The target, 4-oxalocrotonate tautomerase from Fulvimarina manganoxydans: MPFIHVRYSGESLSVKAIEALRSTILDEMASTMHKVRDLTSVLIERVEGADWTVGGTIRMSAAHVEAIVTAGTNSEAEKAAFIAAVYGRLAELFGPNLSEATYVVVREVPSVSWGYGGRTQEARRLERDGAKA

The starting design, an 86-residue minibinder: DFRRALRFLLFEIRAFIILAPLVAREDARDERNGGEPRYPYLPDDAEPDQTYEARRARRRRLLRRSFRRMMRALRNFIRRYIINPQ

Predicted starting complex, target first:
Amino acid sequence: MPFIHVRYSGESLSVKAIEALRSTILDEMASTMHKVRDLTSVLIERVEGADWTVGGTIRMSAAHVEAIVTAGTNSEAEKAAFIAAVYGRLAELFGPNLSEATYVVVREVPSVSWGYGGRTQEARRLERDGAKA
Amino acid sequence: DFRRALRFLLFEIRAFIILAPLVAREDARDERNGGEPRYPYLPDDAEPDQTYEARRARRRRLLRRSFRRMMRALRNFIRRYIINPQ
């Protein structure tokens, strides 16, 4: 179950733009990162205030994306493609004012160190493998 | 503006140029391993088949999608600033 957290600054995105961003992230997690769409959690929030800086300068249009996935489930090429596709979509939605120091981060967590429904990803893997046995 | 549109086009071009050798390297690594899966799928994976052919097809889809984004950016740039300038 991947979790994706988007934070952005600047003008509030319209409801349609938020939906488009959410859909892009879901599509990229499904088709690029091959994660189950129904298990993909996306949180998009706007950061208010002037405390977002790049190089010490307040940026009125910046974003940050952190995607948490289980370690060992994605290749280098898949992660590179995801980072590029999400940044490209952010650039399209935010326009030319988006800071180039907009980070898209793939954070890989060991299967024993996170999970959903109160169980680790490792425990769910063992249950799946045990069912096959 | 024109400079930002050019920067976006160059970004998409660079993204494709970076991705292509990563795909080639992963194809070669997979082939050296005799097509054996290196990473079993976990419950959050959507791909049920870990055959060499399925993995290779996924890598080709990554390249195709990146190429299409690059070509769209190029066509949009040409249309906006070469053929139909404002």

The site centres on an alanine-rich target helix running from E76 to E92. The binder's first helix covers it with F8, F11, L19 and L22, while its second helix sets L62 against target T32, A77 and E78. Between the two, a binder loop reaches target M1, H34 to V36, and the basic patch of R124, R125 and R128.

All structures and binding outcomes here are computed predictions, not measurements.

## Round 1

Four binder edits, R to L at position 4, V to P at 23, E to D at 26 and L to F at 62, are predicted to diminish binding sharply. No reliable pose emerges. Proline may distort the first helix, and phenylalanine may crowd the space beside target T32, A77 and E78, but neither is tested alone.

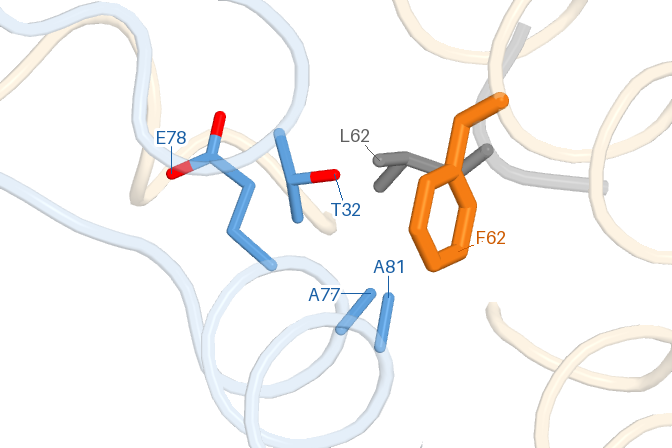
L to F at position 62, overlaid on the earlier pose, with the old side chain gray, the new one orange and target T32, A77, E78 and A81 blue. In every panel, a dashed line is a polar contact in that particular model; some don't hold up in repeat predictions, and the text doesn't count them.

## Round 2

With L to F at position 22 and Y to W at 39, the design ranks far lower. Its placement is uncertain. Binder L22 normally rests against target E76 and A77, while Y39 only grazes target G72, so added bulk at 22 is a plausible cause.

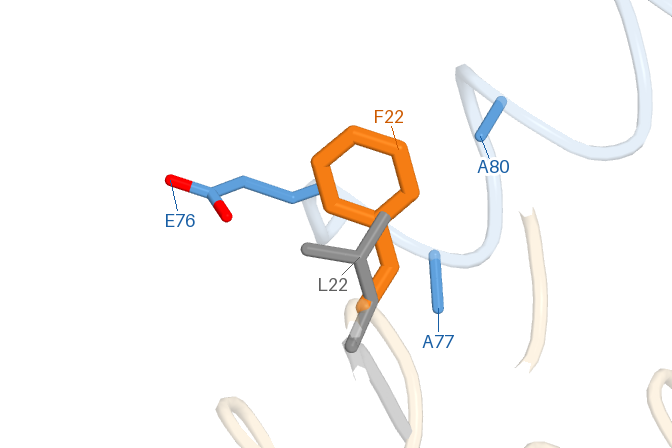
L to F at position 22, by target E76, A77 and A80.

## Round 3

Changing V to F at position 23, Y to N at 39, L to Q at 42 and A to I at 46 is predicted to be very harmful. Binder Q42 loses leucine's close fit against target T70, T73 and R125, although I46 reaches target K35 and T73. The pose shifts, and binder F8 leaves target G88 and E92, suggesting a cost well beyond the loop.

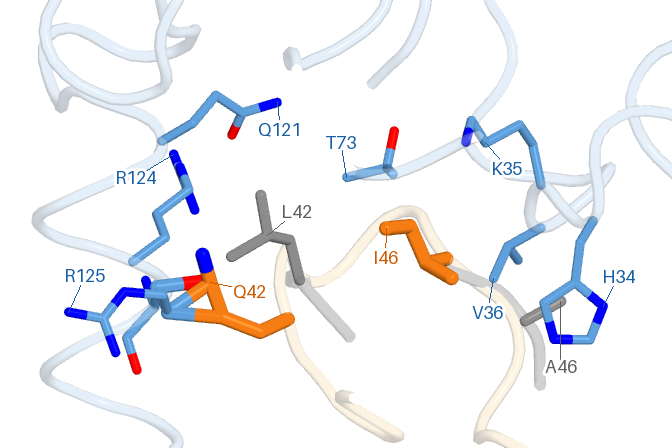
L to Q at position 42 and A to I at 46, near target K35, T73 and R125.

## Round 4

A variant with L to I at position 19 and L to E at 62 is expected to be a much weaker binder. Both leucines originally touch target A77. There is no dependable new pose, but glutamate at 62 could be repelled by target E78.

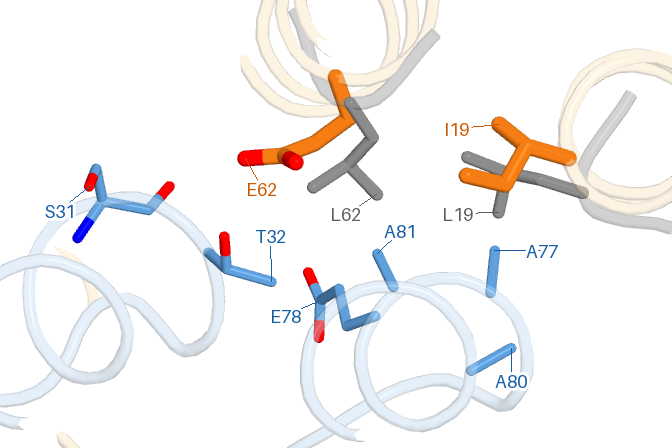
L to E at position 62 and L to I at 19, overlaid on the earlier pose near target T32, A77 and E78.

## Round 5

Together, F to H at position 8, L to F at 22, Y to L at 39 and R to E at 69 rank far lower. The new contacts are unresolved. Histidine may cover target G88 and A91 less well than phenylalanine, and the edit at 22 is shared with round 2.

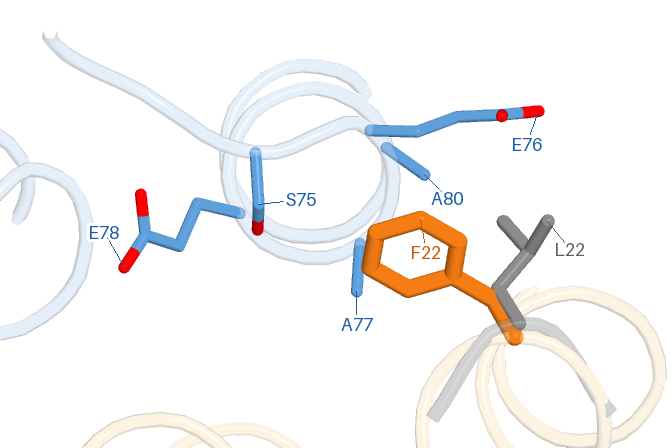
L to F at position 22, overlaid on the earlier pose by target E76 and A77.

## Round 6

The combination of F to E at position 8, E to W at 26, L to M at 42 and L to F at 62 is predicted to diminish binding greatly. No trustworthy complex results. Tryptophan probably cannot reproduce glutamate's hydrogen bonds to target S75 and the backbone of E76 and A77, and an acid at 8 would face target E92.

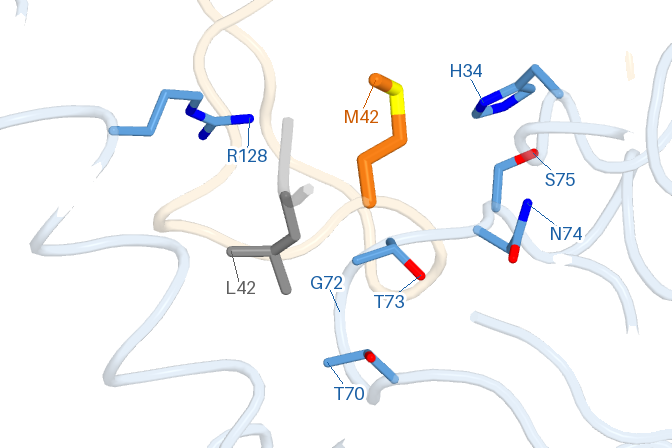
L to M at position 42, overlaid on the earlier pose near target T70, T73 and R128.

## Round 7

Editing L to D at position 42 and L to M at 62 is predicted to boost binding. Binder M62 keeps leucine's partners and adds target A81, perhaps because its unbranched chain adapts to the surface. Binder D42 gives up some packing but retains target T73 and a backbone hydrogen bond to R128, and its charge may suit the basic patch. Either edit could be responsible, and both enter the running best.

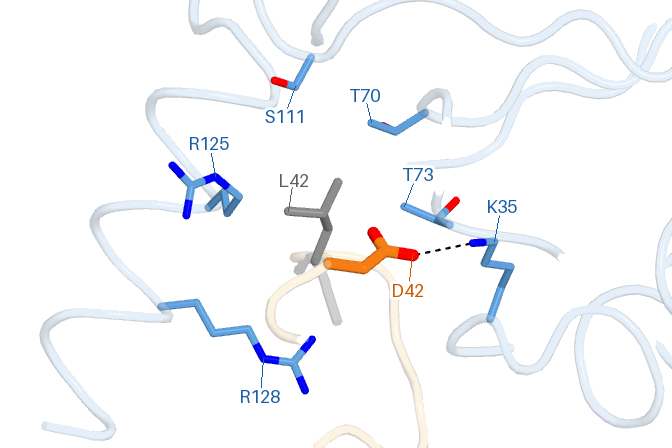
L to D at position 42, among target T70, T73, R125 and R128.

## Round 8

L to R at position 19, paired with Y to F at 41, is predicted to be very harmful. The variant has no clear pose. Binder Y41 has only glancing contacts in the running best, whereas L19 covers target A77 and A81, so a charge on that nonpolar patch seems the likelier problem.

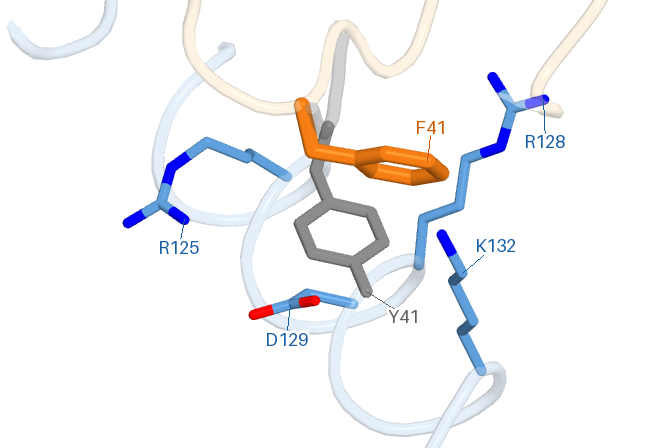
Y to F at position 41, near target R125, R128, D129 and K132.

## Round 9

The design ranks far lower after F to M at position 11, Y to Q at 39, R to T at 58 and M to K at 62. It cannot be placed reliably. Removing the ring from target A84, Y87 and G88 could hurt, as could burying lysine near target A77 and A81.

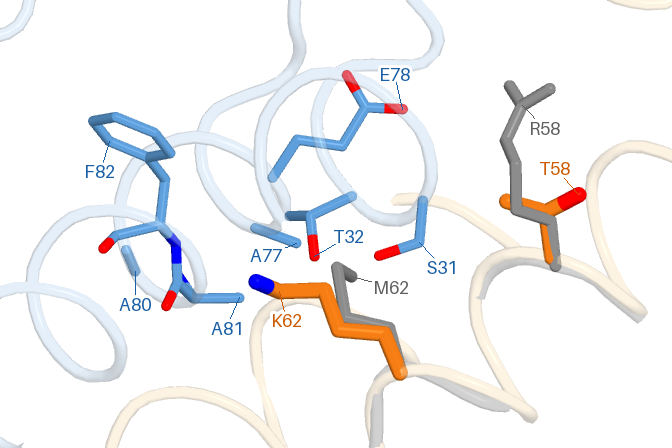
M to K at position 62 and R to T at 58, overlaid on the earlier pose near target T32, E78 and A81.

## Round 10

F to M at position 8 with R to K at 72 is expected to give a weaker binder. Binder M8 still meets target A91, but K72 lacks arginine's salt bridge to target E92. Lysine's shorter reach may matter, though losing the ring could also contribute.

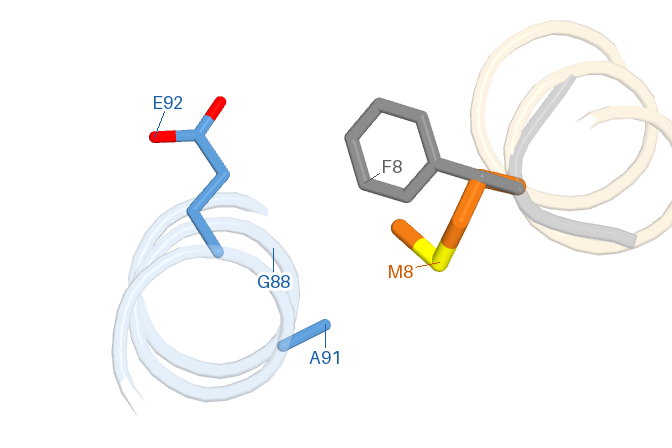
F to M at position 8, beside target G88, A91 and E92.

## Round 11

The edits E to R at position 12, Y to G at 39, A to I at 46 and F to R at 67 are predicted to be helpful. Binder R12 takes over from R72 in bridging to target E92, replacing an acid with a complementary charge. Binder I46 keeps its backbone hydrogen bond to target H34 and now lies along H34 and K35 as well as V36. Neither G39 nor R67 of the binder holds a lasting contact, while its R69 gains a salt bridge to target E28.

All four edits carry forward. Isoleucine at 46 also appears in round 3, so it does not guarantee a gain.

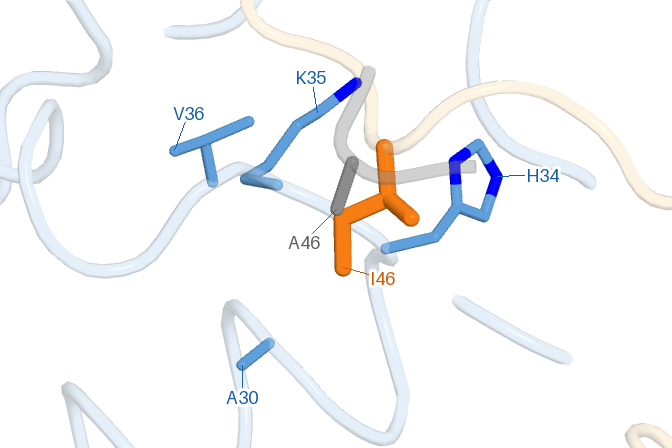
A to I at position 46, with target A30, H34, K35 and V36.

## Round 12

Introducing E to L at position 26, Y to D at 41, P to D at 43 and R to H at 65 is predicted to diminish binding severely. No credible pose remains. Leucine cannot supply glutamate's hydrogen bond to target S75. Extra acids may also be poor substitutes for the tyrosine and proline rings lying against target R124, R125 and R128.

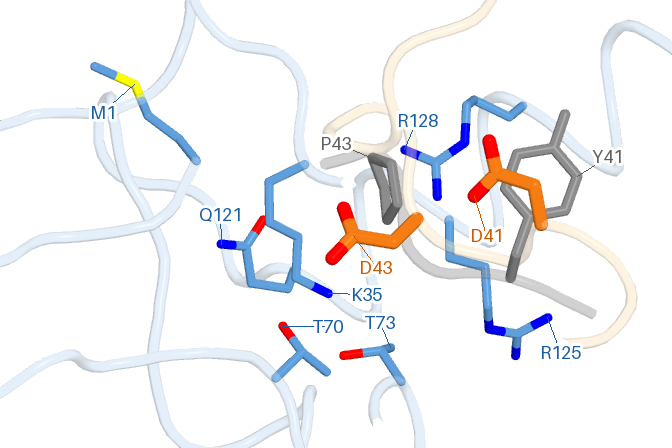
P to D at position 43 and Y to D at 41, near target Q121, R125 and R128.

## Round 13

With R to K at position 58 and R to Y at 65, the variant ranks lower. Binder K58 preserves the salt bridge to target E78, but Y65 loses arginine's hydrogen bonds to target S31 and T32 and merely brushes A85. Binder R69 also swaps target E28 for E92. The lost polar contacts may explain the drop.

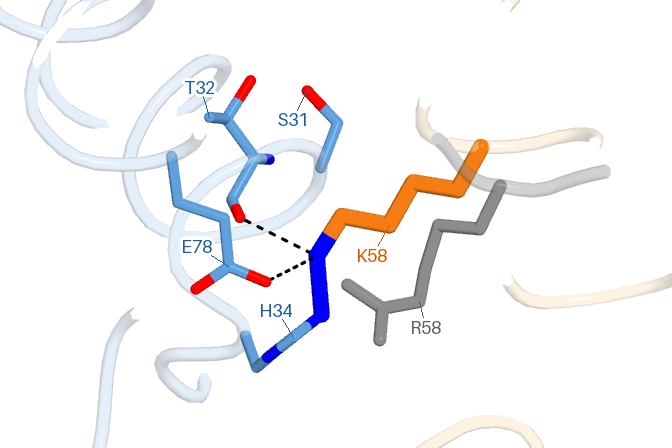
R to K at position 58, by target T32, H34 and E78.

## Round 14

A much weaker binder is expected from R to L at position 7 and L to F at 22. Leucine cannot keep binder R7's salt bridge to target E100. Phenylalanine at 22 again accompanies an unresolved pose, hinting at limited room over target E76 and A77.

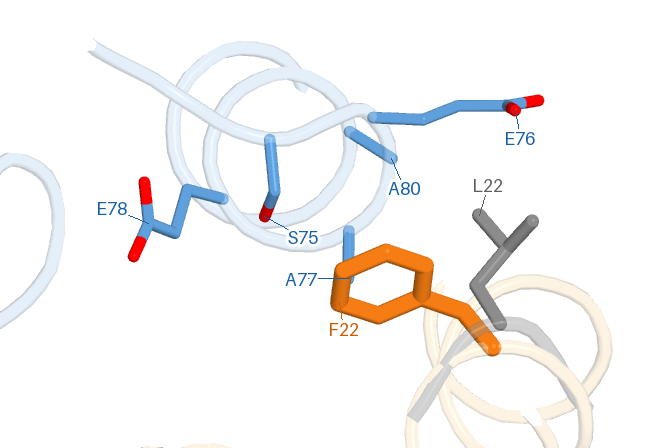
L to F at position 22, overlaid on the earlier pose near target E76, A77 and A80.

## Round 15

E to D at position 26 and D to N at 44 are together predicted to be harmful. The shorter binder D26 still hydrogen bonds to target S75 but no longer reaches A77. Binder N44 keeps its bonds to target V36 and Q121 but loses the one to the M1 backbone. Length and charge may matter even in such conservative swaps.

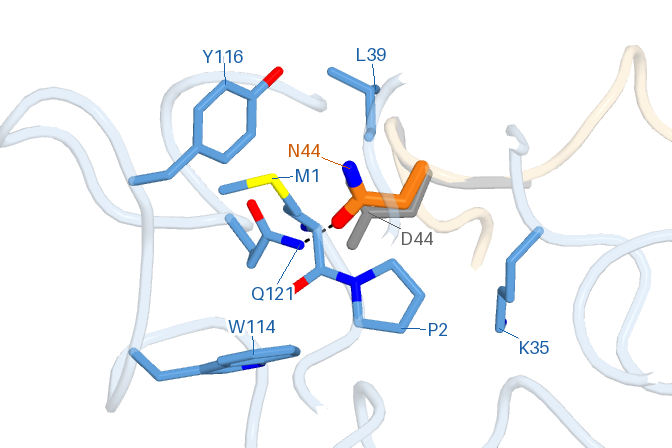
D to N at position 44, among target M1, P2, L39 and Q121.

## Round 16

A design carrying F to Y at position 11, L to F at 19, R to G at 25 and M to F at 62 ranks far lower. Its pose is in doubt. The new phenylalanines may crowd target A77 and A81, while glycine forfeits the salt bridge to target E76 and could loosen the binder's helix.

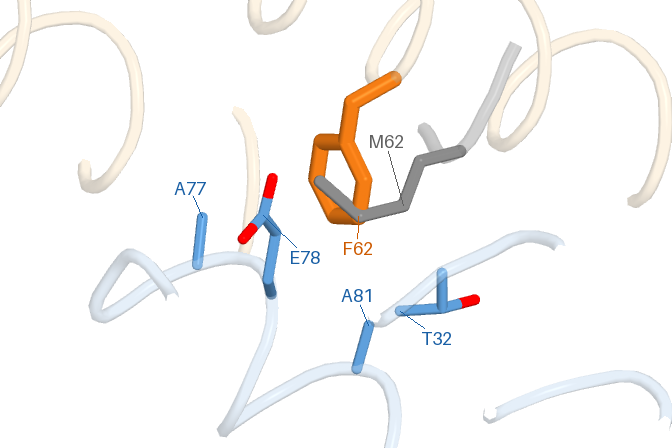
M to F at position 62, beside target T32, A77, E78 and A81.

## Round 17

The loop edits G to Y at position 39, P to A at 40, E to P at 47 and D to A at 49 are predicted to boost binding. Binder Y39 lies across target T73, N74 and S75. Binder A40 forms a backbone hydrogen bond with target G72, possibly using the amide hydrogen that proline lacks. Positions 47 and 49 have no persistent contacts to explain a contribution.

Elsewhere, binder D42 gains a salt bridge to target R125, while binder E26 loses its hydrogen bonds. All four edits are kept.

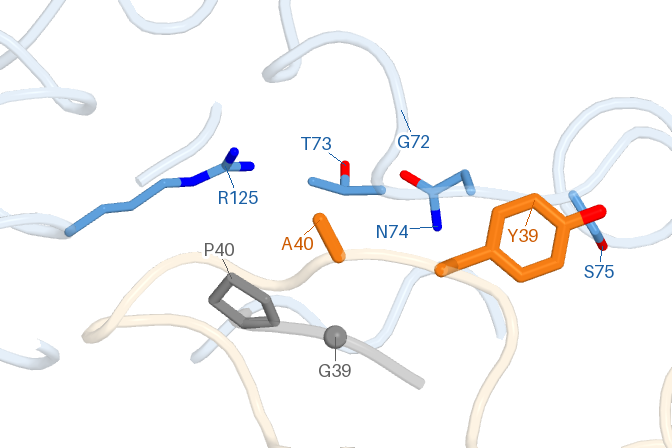
G to Y at position 39 and P to A at 40, near target G72 to S75, with the old binder overlaid on the new pose.

## The resulting design

The overall best combines rounds 7, 11 and 17, ranks far higher than the start and has a confidently predicted interface: DFRRALRFLLFRIRAFIILAPLVAREDARDERNGGEPRYAYDPDDIPPAQTYEARRARRRRMLRRSRRRMMRALRNFIRRYIINPQ

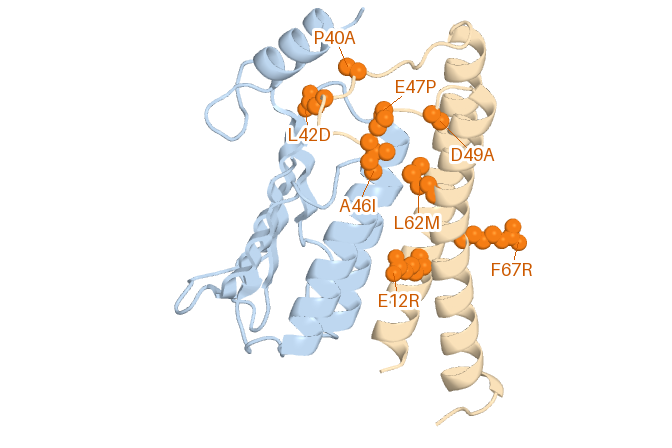
The final complex, with the target pale blue, the binder pale orange and side chains that differ from the start as orange spheres.

## What this target wants

The predictions favor nonpolar cover over the target's small helical residues: phenylalanine at binder positions 8 and 11, leucine at 19 and 22, and methionine at 62. Around these, they favor arginines at 12, 25 and 69 facing target E92, E76 and E28, and at 58 and 65 for hydrogen bonds to target H34, S31 and T32.

In the binder loop, they favor aspartates at 42, 44 and 45, facing target R125, Q121 and K35. Binder Y41 and P43 supply rings against the basic patch, Y39 and I46 add packing, and A40 offers a backbone hydrogen bond.

They disfavor phenylalanine at 22, aromatic or charged residues at 19 and 62, proline or glycine late in the first helix, and replacing binder E26. Every round combines edits, so these preferences are inferences about groups of changes.